Student: The target is a Cupin 2 conserved barrel domain-containing protein: MTLGLFHSSRTSATPYVYSVKRMVNPDRNDNILRTHSSMSSTKTTSRAEDEKTVREWGFNHVFTWTDGPLVHYPPHSHSGLTTHLIRQGSLTITYPRDSNPTKEKFGAGARIDVPASKVHEVWMGNEGCEYVIGE

The starting binder is a nanobody, numbered sequentially along its chain: EVQLVESGGGLVQPGGSLRLSCAASGSIYRIIRMAWYRQAPGKGRELVAGINSGGSISYADSVKGRFTISRDNAKNTLYLQMNSLRPEDTAVYYCAFLLILSAGDPAPDYWGQGTLVTVSS

Folding the sequences together gives this model.
């Protein structure tokens, strides 16, 4: 399954499309590599597998968080780069200090990087959101 | 300057209970999240339980049904009630708050120094 909303071009980074639900390489826009055995390749990756993936991206402090429906994080920023790998549900993010801010919604499989010191605001979707944070 | 101080750790038998507290002091504009993490010897740090400003709560699968996170916003204090403790719960437990000190400022996590929980007979 591809949860590709258009990658966010409103971050300082070049937009990325990360394929979906598993096996996303952060340095590549490698579409998910398929594994092809007689076993189903549609198994959902575990929380531990996704946390390992985010650690392999180079983040030292990695954890998974679940927020309920419509949870709102007001405008804030972090001193370092942060990443968010969405496991389930969705979130919407905006960068209110951009010239023409827009809201972008992201679902499971998406990787969202927020640059150091970039002010952002987030709303969790109607179904909530589970995501892996790397810092 | 914000400080987080954990308390309530100790030695307890399997099946026992402990209640951890984490008190935040200092000038705080807004608390976005509060969480308990733990780190056993030779292991990475893992989330145990967390609660955000909107009241959403998250638990690690290994502690669901046994641990309860709660908060007292008036005292900027986070709690973890740990029941039915097992030897594998042995770890240093850390609290961490995601704090905004001033509108628009960076909000790094603030961490306590940790409190040791040992579960053994």
């Amino acid at each position: 399954m591809t949860l590709g909303l258009f990658h966010s071009s409103r971050t300082s980074a070049t937009p990325y499309v990360y394929s979906v639900k598993r096996m996303v390489n952060p340095d590549r826009n490698d579409n998910i590599l398929r594994t092809h055995s007689s076993m189903s390749s549609t198994k959902t990756t575990s929380r531990a597998e996704d946390e390992k993936t985010v650690r392999e991206w180079g983040f030292n402090h990695v954890f998974t968080w679940t927020d309920g429906p419509l949870v709102h994080y007001p405008p804030h920023s972090h001193s370092g780069l942060t990443t968010h790998l969405i496991r389930q549900g969705s979130l919407t993010i905006t960068y209110p200090r951009d010239s023409n801010p827009t809201k972008e919604k992201f679902g499971a499989g998406a990787r969202i990087d927020v640059p150091a010191s970039k002010v952002h605001e987030v709303w969790m979707g109607n179904e909530g959101c589970e995501y892996v944070i790397g810092e | 300057e914000v400080q987080l101080v954990e308390s309530g750790g100790g030695l307890v038998q399997p099946g026992g209970s402990l209640r951890l507290s984490c008190a935040a002091s200092g000038s705080i504009y807004r608390i976005i999240r509060m969480a308990w993490y733990r780190q056993a010897p030779g292991k990475g740090r893992e989330l145990v339980a967390g609660i955000n400003s909107g009241g959403s709560i998250s638990y690690a699968d290994s502690v669901k049904g046994r641990f309860t996170i709660s908060r007292d916003n008036a005292k900027n204090t986070l709690y973890l009630q740990m029941n039915s403790l097992r030897p594998e719960d042995t770890a240093v437990y850390y609290c961490a708050f995601l704090l905004i000190l001033s509108a628009g400022d960076p909000a790094p996590d603030y961490w306590g120094q940790g409190t040791l929980v040992t579960v053994s007979s």

Tutor: All structures and binding effects here are computed predictions, not experimental findings.

Student: Suppose Arg33Lys, Ser56Asn and Ser58Asn are introduced into the binder. What happens to its binding?

Tutor: It likely improves, so this candidate becomes the baseline. In CDR2, Asn56 keeps serine's hydrogen bond to the target's Gly68 backbone and adds contact with its Asp67. Where Ser58 only grazes the target, Asn58 rests on target Trp65 and hydrogen-bonds to the Thr66 backbone. In CDR1, Lys33 stays against target Trp65 and Tyr73 and reaches Leu3, but loses arginine's hydrogen bonds to Tyr73 and Tyr131. The binder also shifts, and this comparison cannot assign credit to any one substitution.

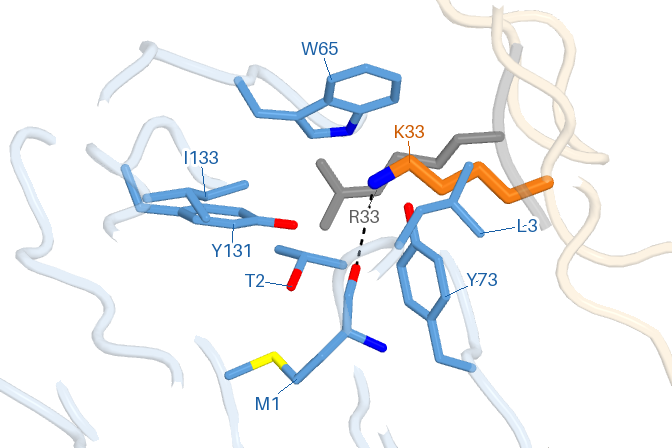
Arg33Lys is shown with the old side chain gray, the new one orange, and target residues including Leu3, Trp65, Tyr73 and Tyr131 blue. The close-ups each come from a single predicted structure, whose polar contacts are dashed; the description keeps to bonds found in a majority of the models.

Student: Will the target be bound less tightly after Pro108Leu?

Tutor: No, it is predicted to be bound far more tightly, and Leu108 joins the baseline. Both proline and leucine at this CDR3 position only brush target Ser77. Nearby, binder Ala107 gains contact with target His76, while binder Ile100 and Pro106 ease away from target Pro74 and Pro75. Removing proline's rigid ring may let the loop settle better.

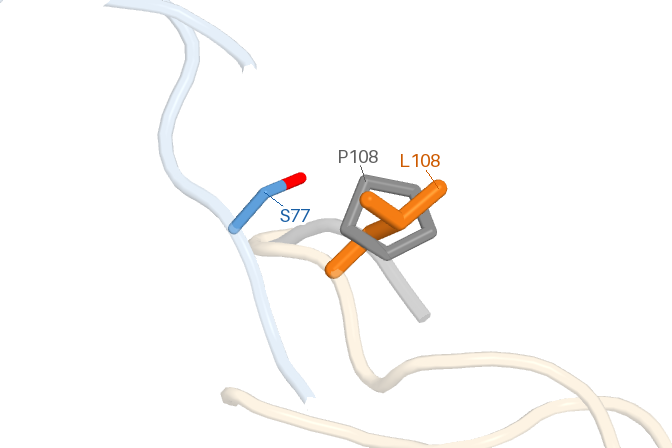
Pro108Leu is shown beside target Ser77.

Student: Does the Gly50Trp candidate bind less or more avidly than the baseline?

Tutor: Far less avidly, by prediction, so glycine stays. Gly50 in CDR2 lies at the edge of target Trp65, and with tryptophan there the binder cannot be placed reliably. A bulky ring may simply have no room.

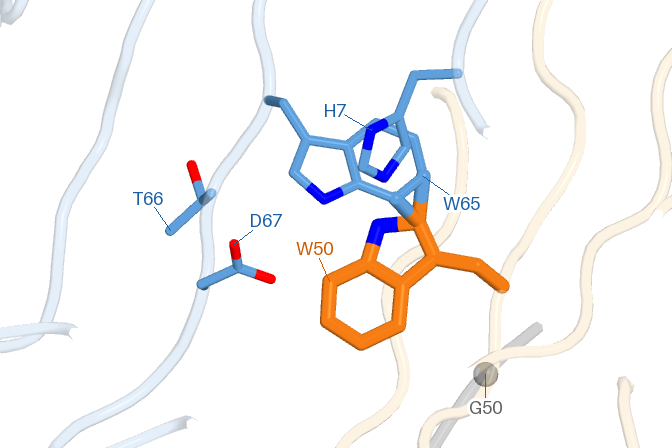
Gly50Trp is shown with target His7, Trp65, Thr66 and Asp67.

Student: Suppose Ile32Val, Gly50Leu and Asn56Ser go in together. What happens to binding?

Tutor: It probably weakens greatly, and none is kept. The shorter Val32 in CDR1 holds target Pro74 but loses Tyr73. Ser56 gives up asparagine's contact with target Asp67 and its hydrogen bonds to the Thr66 and Gly68 backbone. Leu50 does lie against target Trp65, but binder Lys33 leaves that ring. Any of these changes could contribute.

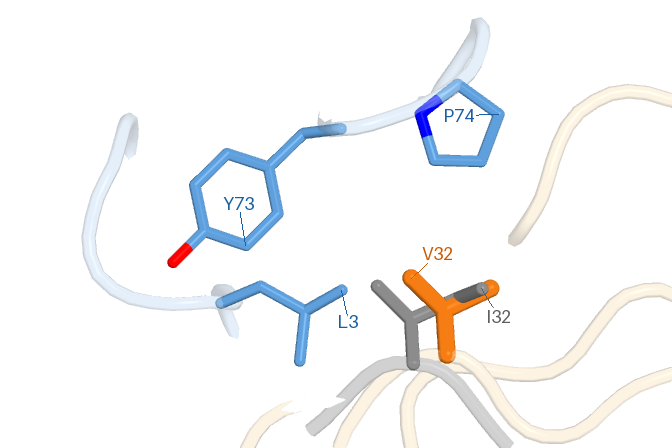
Ile32Val is shown with target Leu3, Tyr73 and Pro74.

Student: Will the target be held less tightly after Leu98Lys?

Tutor: Yes, much less tightly in the prediction, so leucine remains. Either side chain at this CDR3 position meets target His76. With lysine, binder Ile100 gains contact with target Pro74, but binder Pro106 leaves target Val119 and binder Asp109 loses its hydrogen bond to target His78. A charge may be poorly accommodated where leucine offers a nonpolar surface.

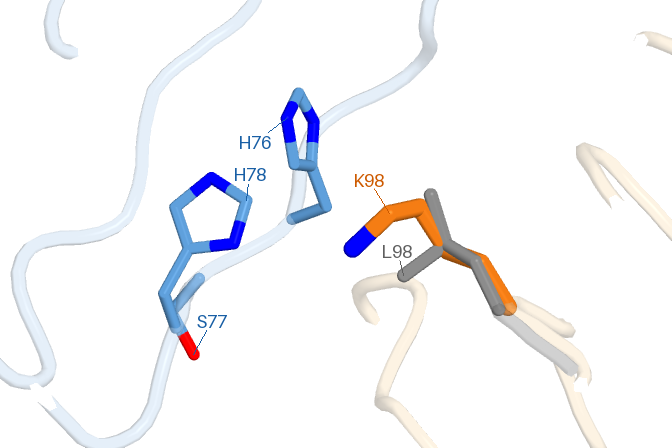
Leu98Lys is shown with target His76, Ser77 and His78.

Student: Is a candidate with Gly50Met, Asn58His and Ala107Gln a less or more avid binder?

Tutor: It is expected to be far less avid, and the baseline stands. In the baseline, binder Gly50 and Asn58 sit by target Trp65, while binder Ala107 forms backbone-to-backbone hydrogen bonds with target Pro75 and Ser77. The candidate has no dependable bound arrangement to compare. All three replacements are larger, so crowding is plausible, though its source is unclear.

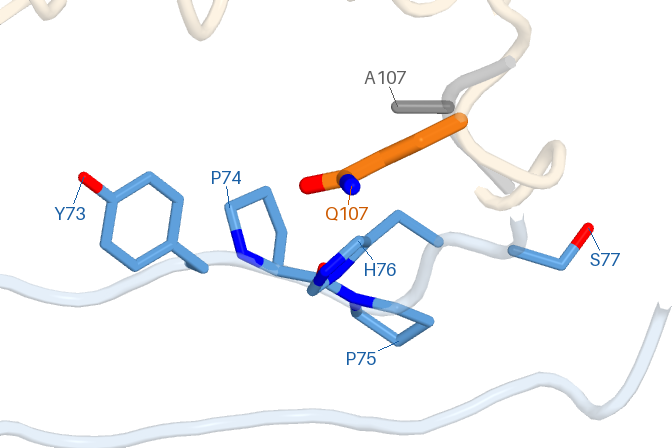
Ala107Gln, with the variant laid onto the earlier design's pose, is shown beside target Pro75, His76 and Ser77.

Student: Suppose the binder receives Lys33Ile, Leu98Asn and Pro106Val. How does its binding respond?

Tutor: It likely weakens sharply, so all three are dropped. Ile33 meets target Tyr73 in place of Trp65, and the small, polar Asn98 only skims target His76, which leucine rests against. Val106 keeps target Val119 and adds His76, while binder Asn56 trades packing on target Asp67 for a hydrogen bond. The losses at binder positions 33 and 98 may outweigh the gains, but the effects are entangled.

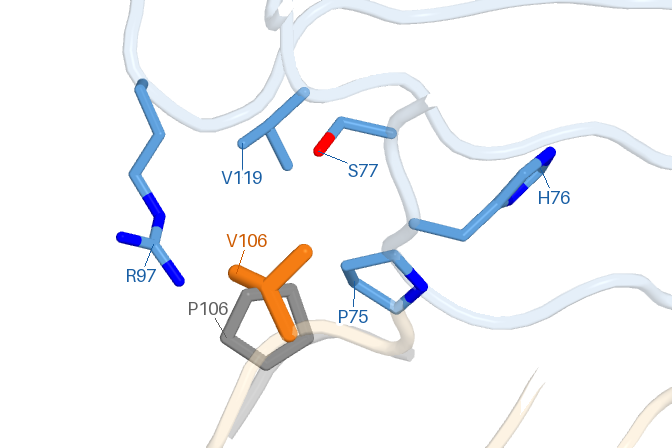
Pro106Val is shown with target Pro75, His76, Ser77, Arg97 and Val119.

Student: Will the target be bound less tightly after Asn58Asp?

Tutor: Yes, far less tightly as modelled, so asparagine stays. Aspartate keeps the hydrogen bond to the target's Thr66 backbone but no longer lies on Trp65, and binder Asn56 loses its packing against target Asp67. New contacts elsewhere, such as binder Tyr37 with target Phe63, do not compensate. Since the shapes are so similar, the negative charge may be what suits this aromatic and acidic patch poorly.

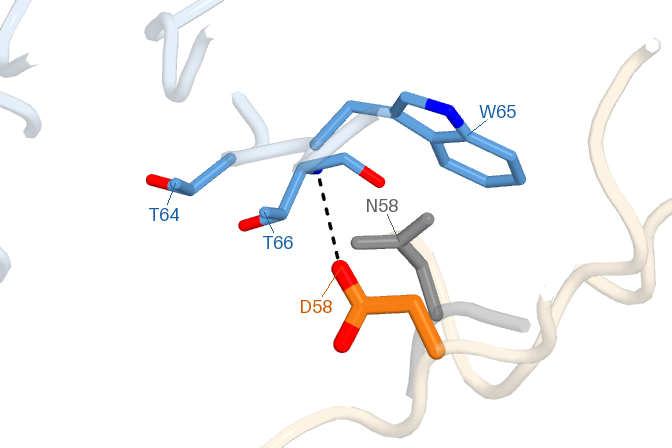
Asn58Asp is shown with target Thr64, Trp65 and Thr66.

Student: Does Gly50Asn make binding less or more avid than in the baseline?

Tutor: Much less avid, the prediction says, and it is discarded. Glycine's light touch on target Trp65 gives way to a complex with no trustworthy arrangement. Even a modest polar side chain fares badly, which suggests a need for space or for glycine's backbone freedom.

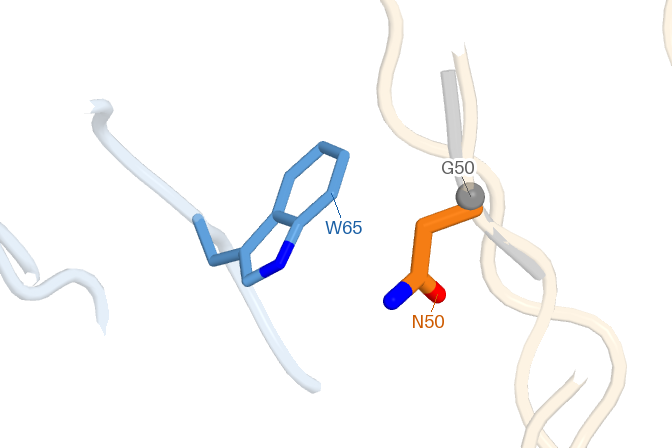
Gly50Asn is shown beside target Trp65.

Student: Suppose Asn52Val is introduced. What happens to binding?

Tutor: Probably little change at all, and the baseline keeps asparagine. This CDR2 position exchanges a hydrogen bond to target Asp67 for nonpolar contact with Trp65. The binder shifts, and its Asn56 stops packing against target Asp67. The gain and losses may roughly cancel.

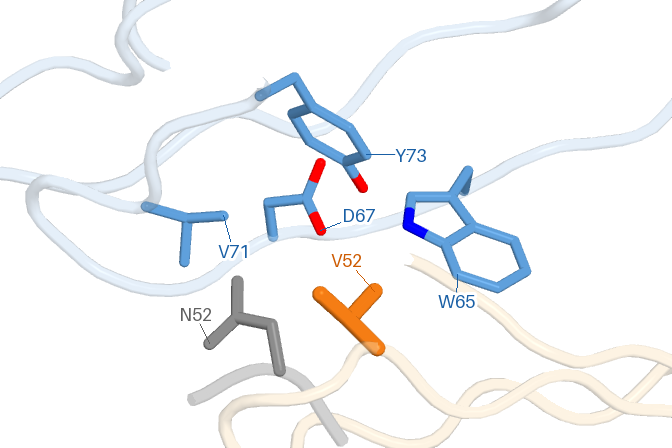
Asn52Val is shown with target Trp65, Asp67, Val71 and Tyr73.

Student: Will the target be held less tightly after Ile100Leu?

Tutor: No, about equally tightly by prediction, so isoleucine remains. Ile100 in CDR3 hardly reaches target Pro74, and leucine finds no lasting contact as the binder shifts. There seems to be little to lose here by swapping similar side chains.

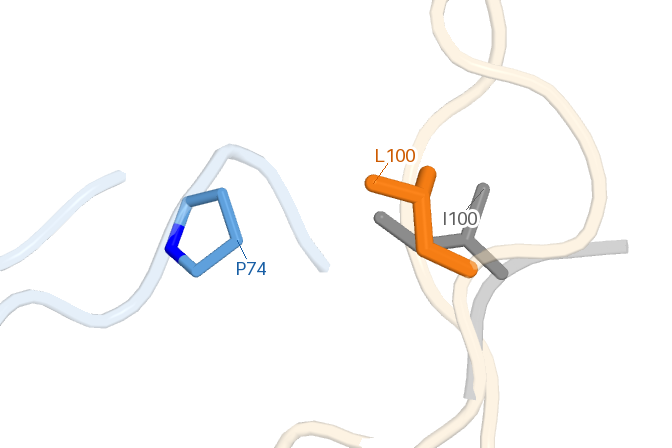
Ile100Leu is shown beside target Pro74.

Student: Does the Asn58Ser candidate bind less or more avidly than the baseline?

Tutor: Far less avidly, as computed, so Asn58 is retained. Serine, the starting residue, makes the hydrogen bond to the target's Thr66 backbone here but lacks the contact with Trp65. Aspartate shows the same pattern, so charge cannot be the whole explanation. Asparagine's value probably lies in bonding to the backbone while also covering the ring.

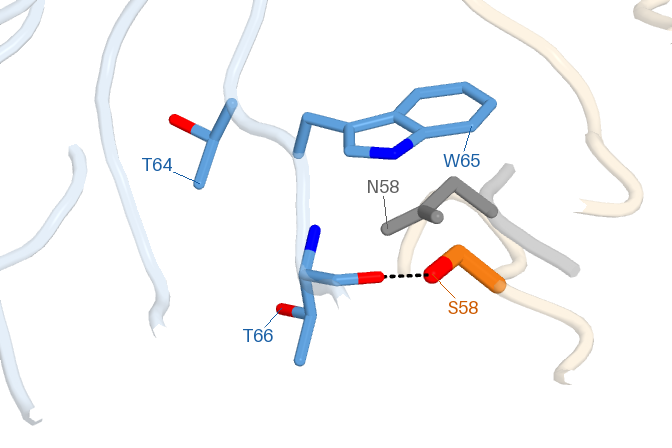
Asn58Ser is shown with target Thr64, Trp65 and Thr66.

Student: Suppose Gly50Lys goes into the binder. What becomes of its binding?

Tutor: It probably weakens greatly, and glycine stays. With a long, charged side chain replacing glycine next to target Trp65, no convincing docked arrangement emerges. Aromatic, polar and charged replacements each fare badly alone, which points to fit more than to any particular chemistry.

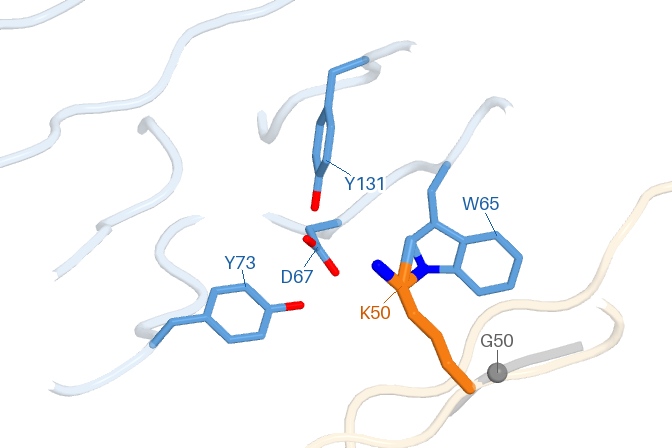
Gly50Lys is shown with target Trp65, Asp67, Tyr73 and Tyr131.

Student: Will the target be bound less tightly after Lys33Phe, Ile51Trp and Asn52His?

Tutor: Yes, predicted binding is far weaker, and the baseline is unchanged. Phe33 still lies against target Trp65, which Trp51 in CDR2, like isoleucine, only grazes. His52 gives up the hydrogen bond to target Asp67 for contact with Val71 and Tyr73, and the binder moves. The added rings may strain the fit, but the contacts do not clearly explain so large a loss.

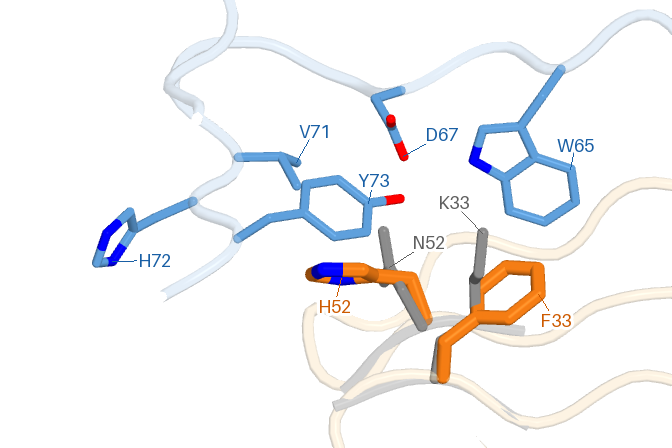
Asn52His and Lys33Phe are shown with target Trp65, Asp67, Val71 and Tyr73.

Student: Does the Gly54Ala candidate bind less or more avidly than the baseline?

Tutor: More avidly, according to the prediction, and it becomes the baseline. Gly54 in CDR2 has no stable target contact, whereas alanine just reaches target Val71. So faint a touch explains little, though alanine may also steady the loop.

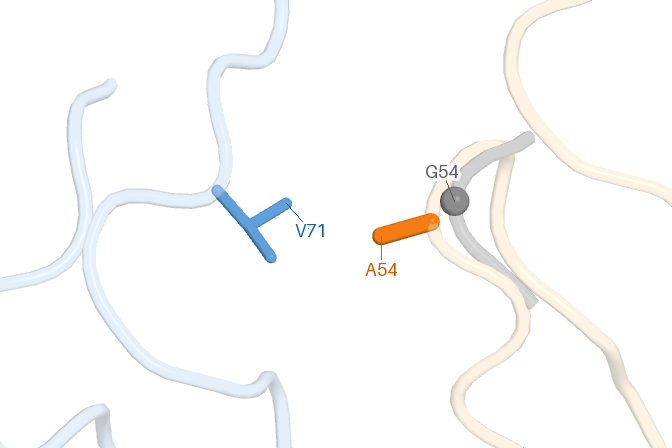
Gly54Ala is shown beside target Val71.

Student: Which design is best overall?

Tutor: The one carrying Arg33Lys, Gly54Ala, Ser56Asn, Ser58Asn and Pro108Leu. It is predicted to bind far better than the starting nanobody, with a confidently modelled interface.

Its sequence is: EVQLVESGGGLVQPGGSLRLSCAASGSIYRIIKMAWYRQAPGKGRELVAGINSAGNINYADSVKGRFTISRDNAKNTLYLQMNSLRPEDTAVYYCAFLLILSAGDPALDYWGQGTLVTVSS

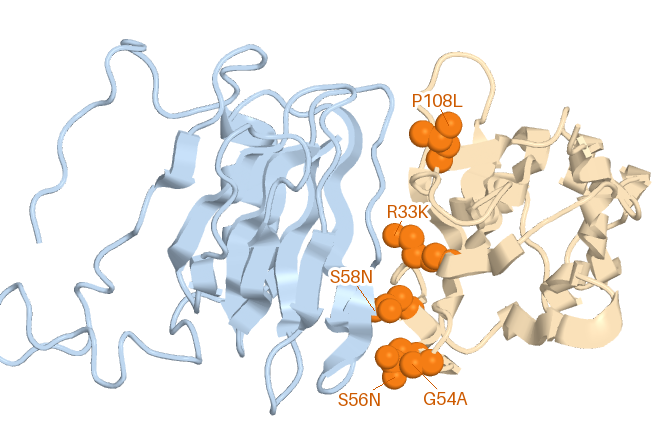
The whole final complex is shown with the target pale blue, the binder pale orange, and side chains that differ from the start as orange spheres.

Student: What does this target want from a binder?

Tutor: The predictions favor covering two patches. Along the target's Trp65 to Gly68, they favor neutral amides at binder positions 56 and 58 that both pack and hydrogen-bond to the backbone, with the clearest evidence for Asn58. Binder Lys33 and Leu47 also rest on target Trp65. Nearby, the binder does best with glycine at 50 and alanine at 54, while 52 accepts asparagine or valine.

Along the target's Tyr73 to His78, they favor nonpolar contacts from binder Ile32, Leu98 and Pro106, backbone pairing through Ala107, and a hydrogen bond from Asp109. Leucine is preferred over proline at binder position 108, perhaps for the loop's shape. Framework residues Arg45 and Asp61 add salt bridges to target Glu135 and Arg47, though no candidate tests them.

The predictions argue against adding bulk at binder position 50, placing lysine at 98, or putting serine or aspartate at 58, where keeping the hydrogen bond without the contact on target Trp65 appears not to be enough.